# Changing a nanobody against a Vibrio DUF1330 protein

Target, a DUF1330 domain-containing protein from Vibrio: MTTTYLYIQFKIEDKDAFREYAQRVPETMKIYGGKMIAFNKSPIALHGELSSEACVLQEWPSVNAAKQWQDSPEYAPLKKLRDEKAMSKVKIIPIPAMQ

Starting nanobody, numbered sequentially along the chain: QVQLVESGGGPVEAGGSLRLSCAASGRDAGWYTLAWFRQAPGKEREFLSVLFVSSGSTSIADSVKGRFTMSRDPAKITVYLQMNGLKPEDTAVYYCAALDPYVDEDDDLLELAKDWGQGTQVTVSS

Modelled complex:
């Protein structure tokens, strides 16, 4: 198994829904070994063009653990809140850790 | 889930100084924005200072600006409140709170705080 980072980009659509999501999501991730490690709500590019979309970095023991969490019953209500209200343009990019 | 433990309170003479500590623990402790509040007897809880995780910047309430400063230990998830020039009206229970990482200086931080430490008593004698 290889430690895998999820680099996630998204647009925040509803501040209150996002706050509810952000408060509740770490407990669902913990069940599957996941951890929030970085967040930037308005990144500024050091080089190149970047949208003003928010980004998060998560750490997982494997890509399979992240997939299990994504499809889990514990995350399902938050996934619905994410997609229906809190966020749009969600992109999730797995990046395996180098040995 | 974040666990917050305040320490460093106690009795102090007017004009004195104290440094409070708030140790945050848990796997996701770095996810949360940390803030200091206080509550004097019979009063509402009052915002004092915040260190925003999304930017690393700090904000200090006008009522204590110039006397109180907030800092963090770069090696661990511990924030400090340095309190100088203490006055009897600073007597209160001092609380550390955790807020979601999206909060900023335009938000009502007291309304949004959900996780609190048990508090540490500061008593300033005249």
């Amino acid at each position: 198994m290889t430690t895998t980072y999820l680099y996630i980009q998204f647009k925040i659509e509803d501040k209150d829904a996002f706050r509810e999501y952000a408060q509740r999501v770490p407990e669902t991730m913990k069940i599957y070994g996941g951890k929030m490690i970085a967040f930037n709500k308005s990144p500024i590019a050091l080089h190149g063009e970047l949208s003003s979309e928010a980004c998060v970095l998560q750490e997982w023991p494997s890509v399979n653990a992240a997939k299990q969490w994504q499809d889990s019953p514990e995350y399902a209500p938050l996934k619905k809140l994410r997609d229906e209200k809190a966020m749009s343009k969600v992109k999730i990019i797995p990046i395996p850790a180098m040995q | 889930q974040v666990q917050l433990v305040e320490s460093g309170g106690g009795p102090v003479e007017a004009g004195g100084s104290l440094r409070l500590s708030c140790a945050a623990s848990g796997r996701d402790a770095g996810w949360y924005t940390l803030a200091w509040f206080r509550q004097a007897p019979g009063k509402e809880r009052e915002f004092l200072s915040v260190l925003f995780v999304s930017s690393g910047s700090t904000s200090i309430a006008d009522s204590v600006k110039g006397r109180f400063t907030m800092s963090r230990d770069p090696a661990k998830i511990t924030v400090y409140l340095q309190m100088n020039g203490l006055k009897p009206e600073d007597t209160a229970v001092y609380y550390c709170a955790a807020l979601d990482p999206y909060v900023d200086e335009d938000d009502d931080l007291l309304e949004l705080a959900k996780d609190w430490g048990q508090g540490t008593q500061v008593t300033v004698s005249s």

Every structure and binding outcome here came from computational prediction, not from measurement.

## Step 1: Lys114Leu

Lys114, in the binder's CDR3, grazed target Gln23. The predicted consequence of Lys114Leu was essentially preserved binding. Leucine packed against Gln23, but binder Trp31 lost its hydrogen bond to the target's Ala22 backbone, perhaps cancelling the gain. The starting design remained the current lead.

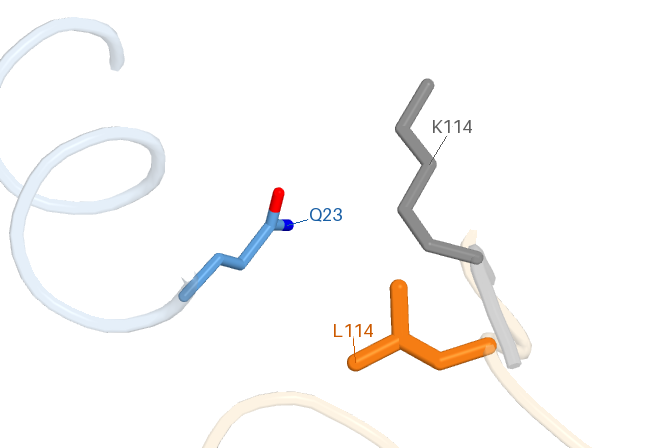
Lys114Leu beside target Gln23, with the old side chain gray, the new one orange and target residues blue. Throughout, dashed lines are the polar contacts of just the one model drawn; a bond that most other predictions lack is treated as absent in the text.

## Step 2: Ser55Asp

Ser55, in CDR2, had no lasting contact with the target. The modelled interaction with the Ser55Asp variant was largely unaffected. Aspartate found no partner either, which may explain the indifference, although the binder's Trp31 hydrogen bond disappeared again. The change was not kept.

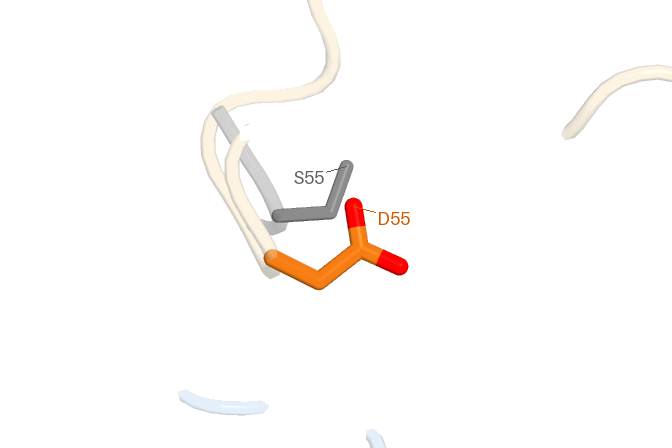
Ser55Asp, with no target residue near enough to draw.

## Step 3: Pro101Phe

Binder Pro101, in CDR3, lightly touched target Ala22 and Phe39. Pro101Phe left the predicted grip about as it was. The ring packed against both and reached target Met36, but the pose shifted, apparently trading old contacts for new ones. Proline stayed.

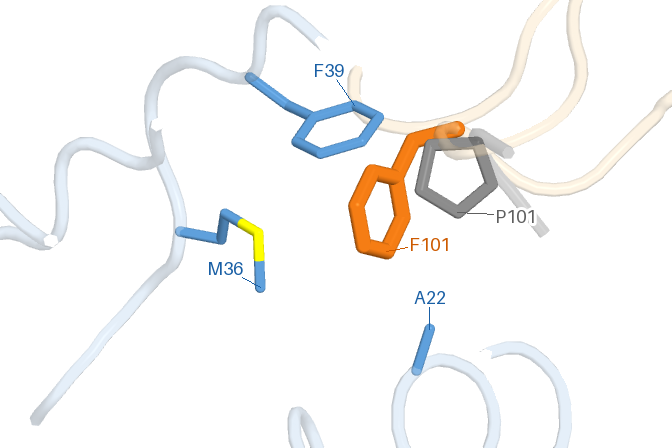
Pro101Phe with target Ala22, Met36 and Phe39.

## Step 4: Asp107Gly

Asp107, in CDR3, formed a salt bridge with target Arg19. The computed consequence of Asp107Gly was weakened binding, and no reliable pose emerged. Glycine removes the charge and makes a loop more flexible, either of which could have mattered. The change was dropped.

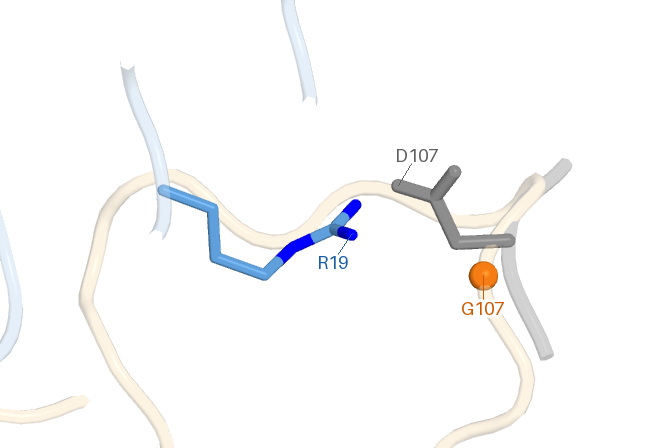
Asp107Gly with target Arg19.

## Step 5: Asp28Leu + Leu112Thr

The binder's Asp28, in CDR1, rested on target Pro26, and its Leu112, in CDR3, on target Arg19. The predicted interaction with this variant suffered, and its placement became uncertain. Losing polarity at 28 or greasy bulk at 112 could have been responsible. Neither change was kept.

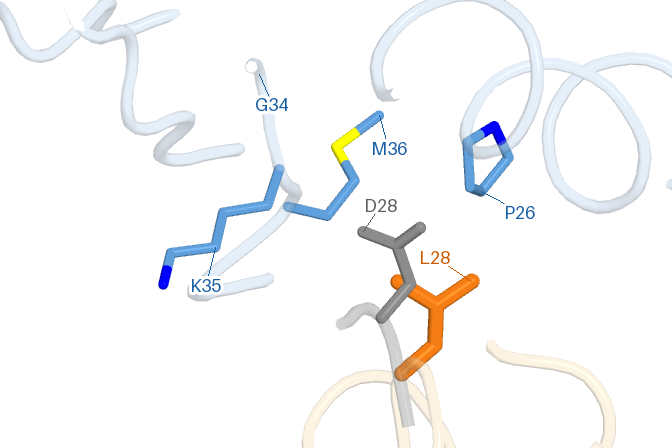
Asp28Leu with target Pro26, Gly34, Lys35 and Met36.

## Step 6: Tyr32Ile + Asp104Leu

Tyr32, in CDR1, brushed target Gln23, while Asp104, in CDR3, paired with target Lys41. The two changes loosened the modelled grip, leaving no trustworthy pose. Leucine cannot form a salt bridge, but the missing tyrosine may also have contributed. Both changes were discarded.

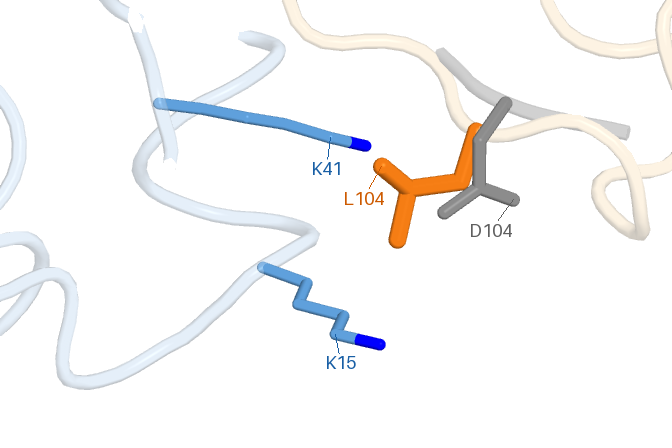
Asp104Leu, with the variant laid onto the earlier design's pose, near target Lys15 and Lys41.

## Step 7: Asp107Glu + Leu112Glu

Both binder residues met target Arg19, Asp107 through charge and Leu112 through packing. The predicted consequence was weakened binding, with no dependable pose. Extra negative charge was evidently not enough, and arginine may need a well-placed carboxylate plus nonpolar cover for its stem. The current lead stood.

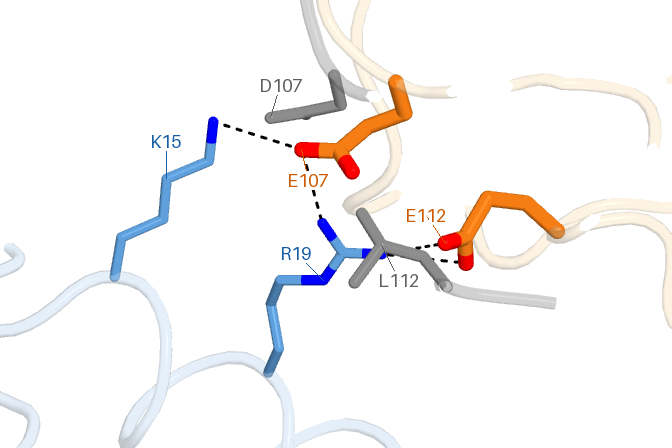
Asp107Glu + Leu112Glu with target Lys15 and Arg19.

## Step 8: Asp28Asn

Binder Asp28 lay against target Pro26. The computed interaction with the Asp28Asn variant benefited greatly. Asparagine hydrogen-bonded to the backbone of target Pro26 and Met36 and packed against Pro26 and Lys35. Its amide can donate hydrogen bonds to backbone carbonyls, which a charged aspartate cannot, and this probably explains the gain. The variant became the current lead.

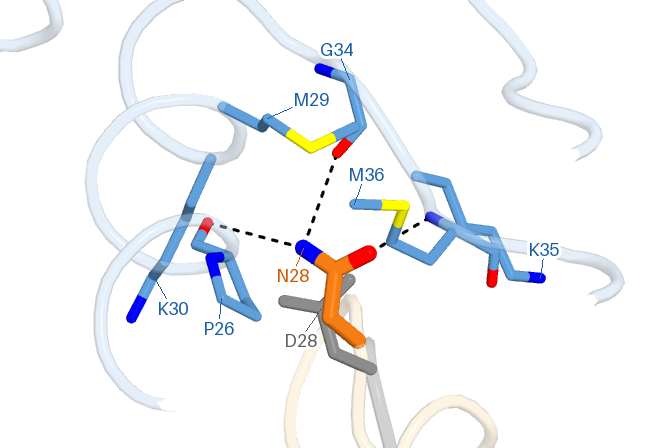
Asp28Asn with target residues including Pro26, Lys35 and Met36.

## Step 9: Asp100Lys

Asp100, in CDR3, packed against target Arg19 and formed a salt bridge with it. Asp100Lys loosened the predicted grip. Lysine kept the packing but put like charges together, a likely penalty that new contacts elsewhere did not offset. Aspartate was retained.

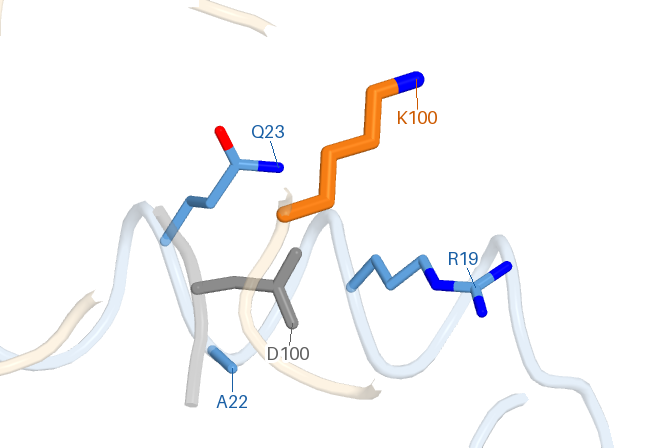
Asp100Lys with target Arg19, Ala22 and Gln23.

## Step 10: Tyr32Met

In the current lead, binder Tyr32 hydrogen-bonded to the backbone of target Gln23. The modelled consequence of Tyr32Met was greatly weakened binding, without a convincing pose. Like the earlier isoleucine, methionine lacks both ring and hydroxyl, suggesting that nonpolar bulk alone was insufficient. Tyrosine stayed.

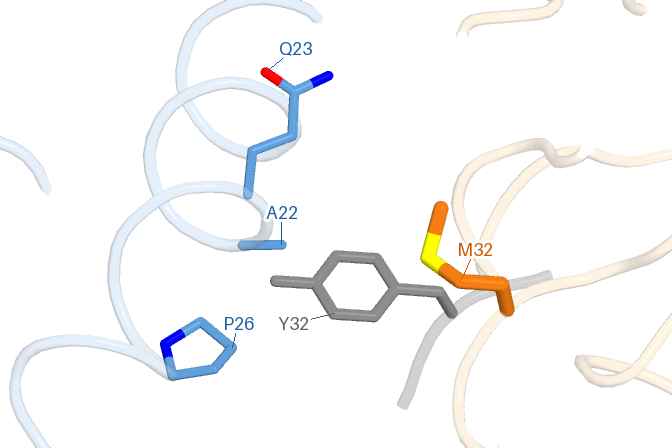
Tyr32Met with target Ala22, Gln23 and Pro26.

## Step 11: Asp100Glu + Tyr102Phe

Binder Asp100 paired with target Arg19. Nearby in CDR3, Tyr102 lay against target Ile12, Lys15, Phe18, Arg19 and Lys41, and its backbone hydrogen-bonded to Lys41. The predicted interaction with this variant suffered badly, and no firm pose remained. Either the longer acid or the missing hydroxyl might have upset a close fit. Neither change was kept.

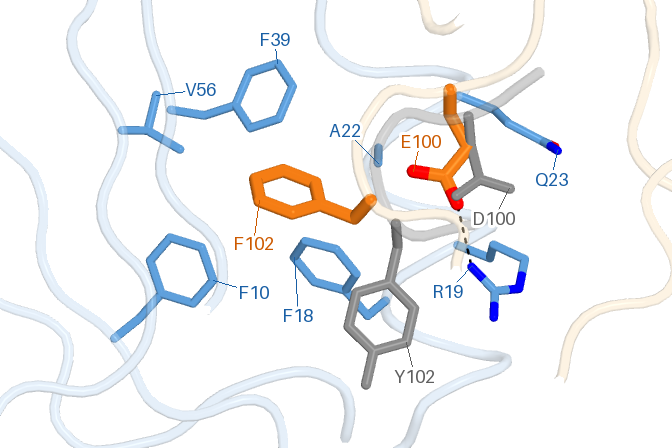
Asp100Glu + Tyr102Phe with target residues including Phe18, Arg19 and Phe39.

## Step 12: Val103Gln

Val103, in CDR3, only skimmed target Arg19 and Lys41. Val103Gln sharply loosened the computed grip and left the pose unresolved. Such faint contacts do not explain the loss, though the branched valine may have shaped the loop between binder Tyr102 and Asp104. The change was dropped.

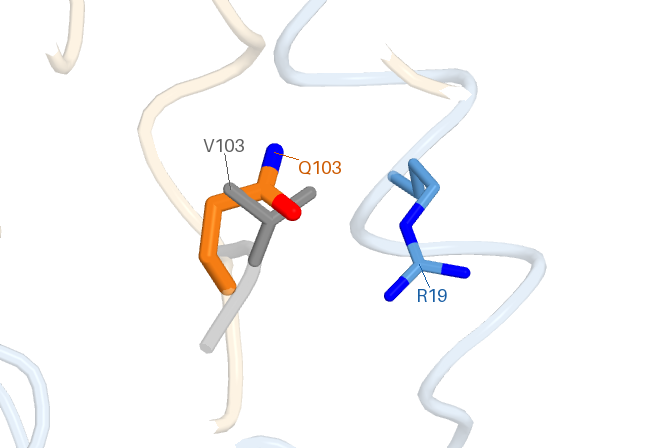
Val103Gln with target Arg19.

## Step 13: Pro101Tyr

Binder Pro101 now packed against target Ala22 and Phe39. The predicted consequence of Pro101Tyr was weakened binding. Tyrosine reached target Met36 and hydrogen-bonded to the Ala22 backbone, but the pose shifted, bringing binder Arg27 near the like-charged target Lys30. As with phenylalanine, a large ring seemed to gain contacts at the price of displacing the binder. Proline stayed.

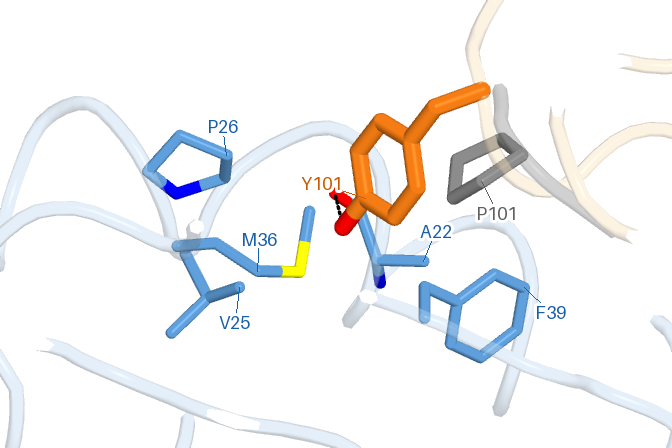
Pro101Tyr with target Ala22, Val25, Pro26, Met36 and Phe39.

## Step 14: Val53Thr

Val53, in CDR2, made glancing contact with target Phe39. The modelled interaction with the Val53Thr variant benefited. Threonine itself had no stable target contact, but binder Tyr32 gained packing against target Gln23, and binder Val103 a backbone hydrogen bond to target Lys41. The effect was presumably indirect. This variant became the current lead.

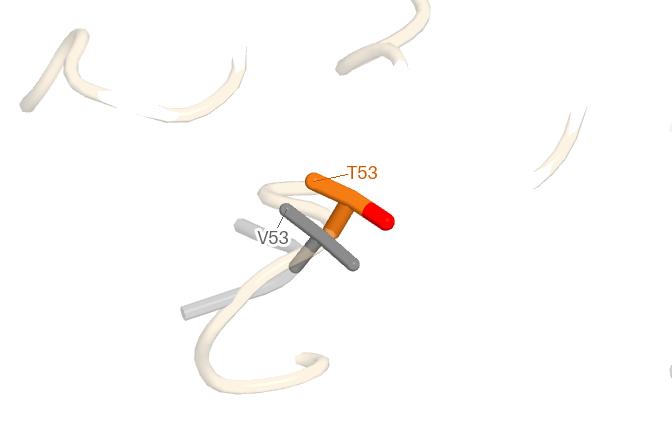
Val53Thr, with no target residue within drawing range.

## Step 15: Asn28Asp

Binder Asn28 packed against target Pro26 and Lys35 and hydrogen-bonded to the Met36 backbone. Asn28Asp greatly loosened the predicted grip. Aspartate held no consistent contact, and binder Trp31 lost its hold on target Ala22. This reversal of step 8 supported the need for a hydrogen-bond donor here, and asparagine was retained.

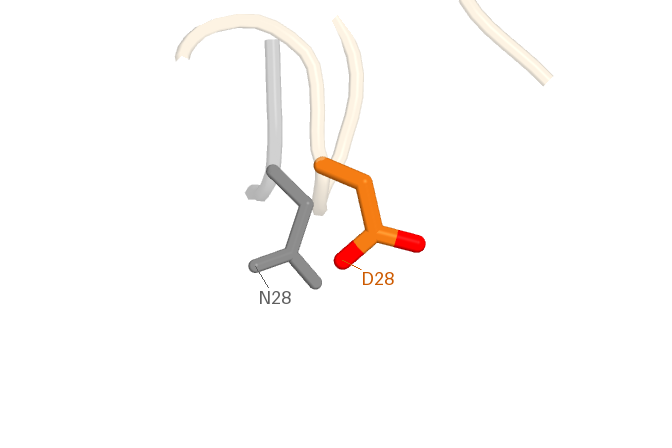
Asn28Asp, with the old binder laid onto the new pose and no target residue close enough to draw.

## Step 16: Arg27Phe + Gly30Arg

In CDR1, Arg27 hydrogen-bonded to the backbone of target Gly33 and Gly34 and lay against Gly33 and Lys35, while Gly30 had no regular partner. The computed consequence of the pair was strengthened binding. Phe27 packed against target Pro26, Lys30 and Lys35, whereas binder Arg30 made no steady contact. An uncharged ring plausibly suited the proline and lysine stems, but neither change was tested alone. Both entered the current lead.

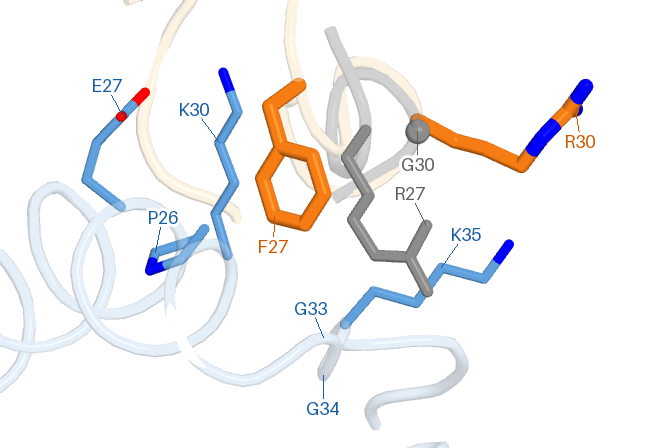
Arg27Phe + Gly30Arg with target residues including Pro26, Lys30, Gly33 and Lys35.

## Step 17: Asn28Leu

Binder Asn28 touched target Pro26, Lys35 and Met36, hydrogen-bonding to the Met36 backbone. The predicted interaction with the Asn28Leu variant suffered heavily. Leucine kept only the Pro26 contact. Since neither leucine nor aspartate matched asparagine, the amide itself seemed to matter, beyond size or neutrality. Asparagine stayed.

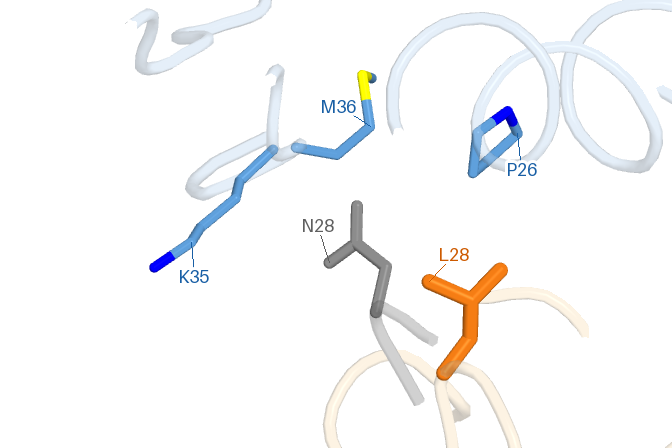
Asn28Leu with target Pro26, Lys35 and Met36.

## Step 18: Leu99Asp

Leu99, in CDR3, scarcely reached target Gln23. Leu99Asp loosened the modelled grip severely, and no credible pose was found. The contacts offer no explanation, although a charge here might have disturbed the loop's own packing. The change was discarded.

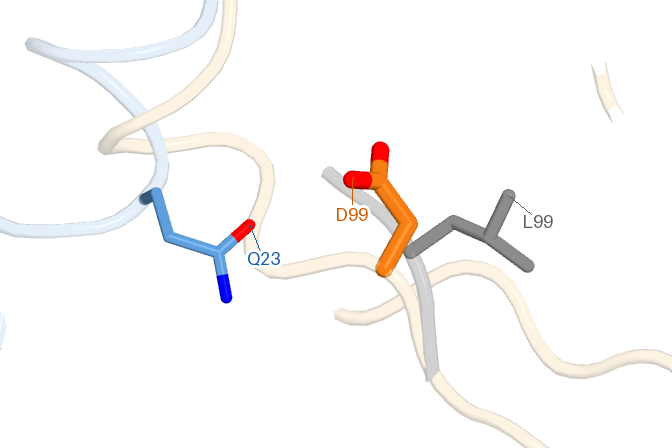
Leu99Asp, with the variant laid onto the earlier design's pose, near target Gln23.

## Step 19: Asp104Ser

Binder Asp104 formed a salt bridge with target Lys41. The predicted consequence of Asp104Ser was greatly weakened binding. Serine made no lasting contact, and binder Phe27 and Asn28 slipped off target Pro26. Together with the earlier leucine variant, this suggested that the charge pair helped anchor the whole binder. Aspartate was retained.

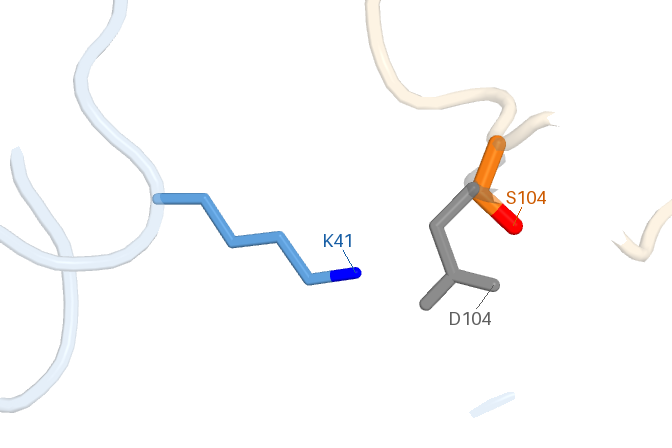
Asp104Ser with target Lys41.

## The final design

The best design came from step 16 and carried Arg27Phe + Asp28Asn + Gly30Arg + Val53Thr. It had a confidently modelled interface and was predicted to bind far better than the starting nanobody.

Final sequence: QVQLVESGGGPVEAGGSLRLSCAASGFNARWYTLAWFRQAPGKEREFLSVLFTSSGSTSIADSVKGRFTMSRDPAKITVYLQMNGLKPEDTAVYYCAALDPYVDEDDDLLELAKDWGQGTQVTVSS

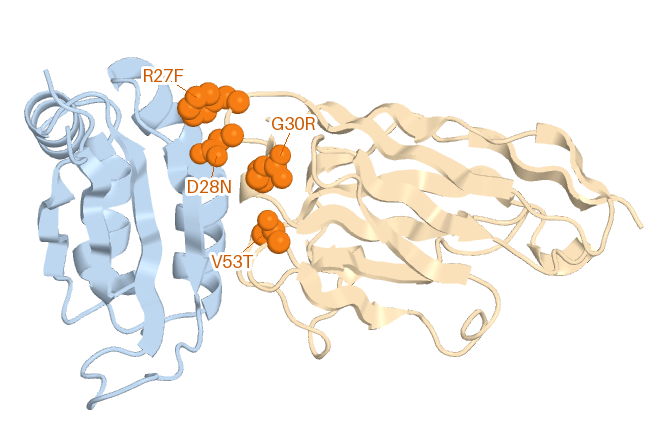
The final complex, with the target pale blue, the binder pale orange and the side chains that differ from the start as orange spheres.

## What this target wants from a binder

The predictions favored a CDR1 that combined packing with hydrogen bonds to the target's backbone. The clearest preference was for asparagine at binder position 28, bonding to target Met36. Binder Tyr32 bonded to target Gln23, and Trp31, which was never varied, bonded to Ala22 while covering Pro26, Met36 and Phe39. Phenylalanine at 27, against the target's proline and lysines, was favored in company with Arg30. In CDR2, threonine at 53 seemed to help indirectly.

In CDR3, the models favored aspartates at 100 and 107 for target Arg19 and at 104 for target Lys41. Between them, compact Pro101 fitted against target Ala22 and Phe39, and Tyr102 lay among Ile12, Phe18 and nearby basic residues. Binder Leu112 covered Arg19, though it and Tyr102 were changed only in pairs.

The predictions argued against removing or reversing those negative charges, placing aspartate or leucine at 28, or giving up Tyr32. Large rings at 101 brought no gain, and polar replacements for Leu99 and Val103 were costly even though both residues hardly touched the target when they were changed.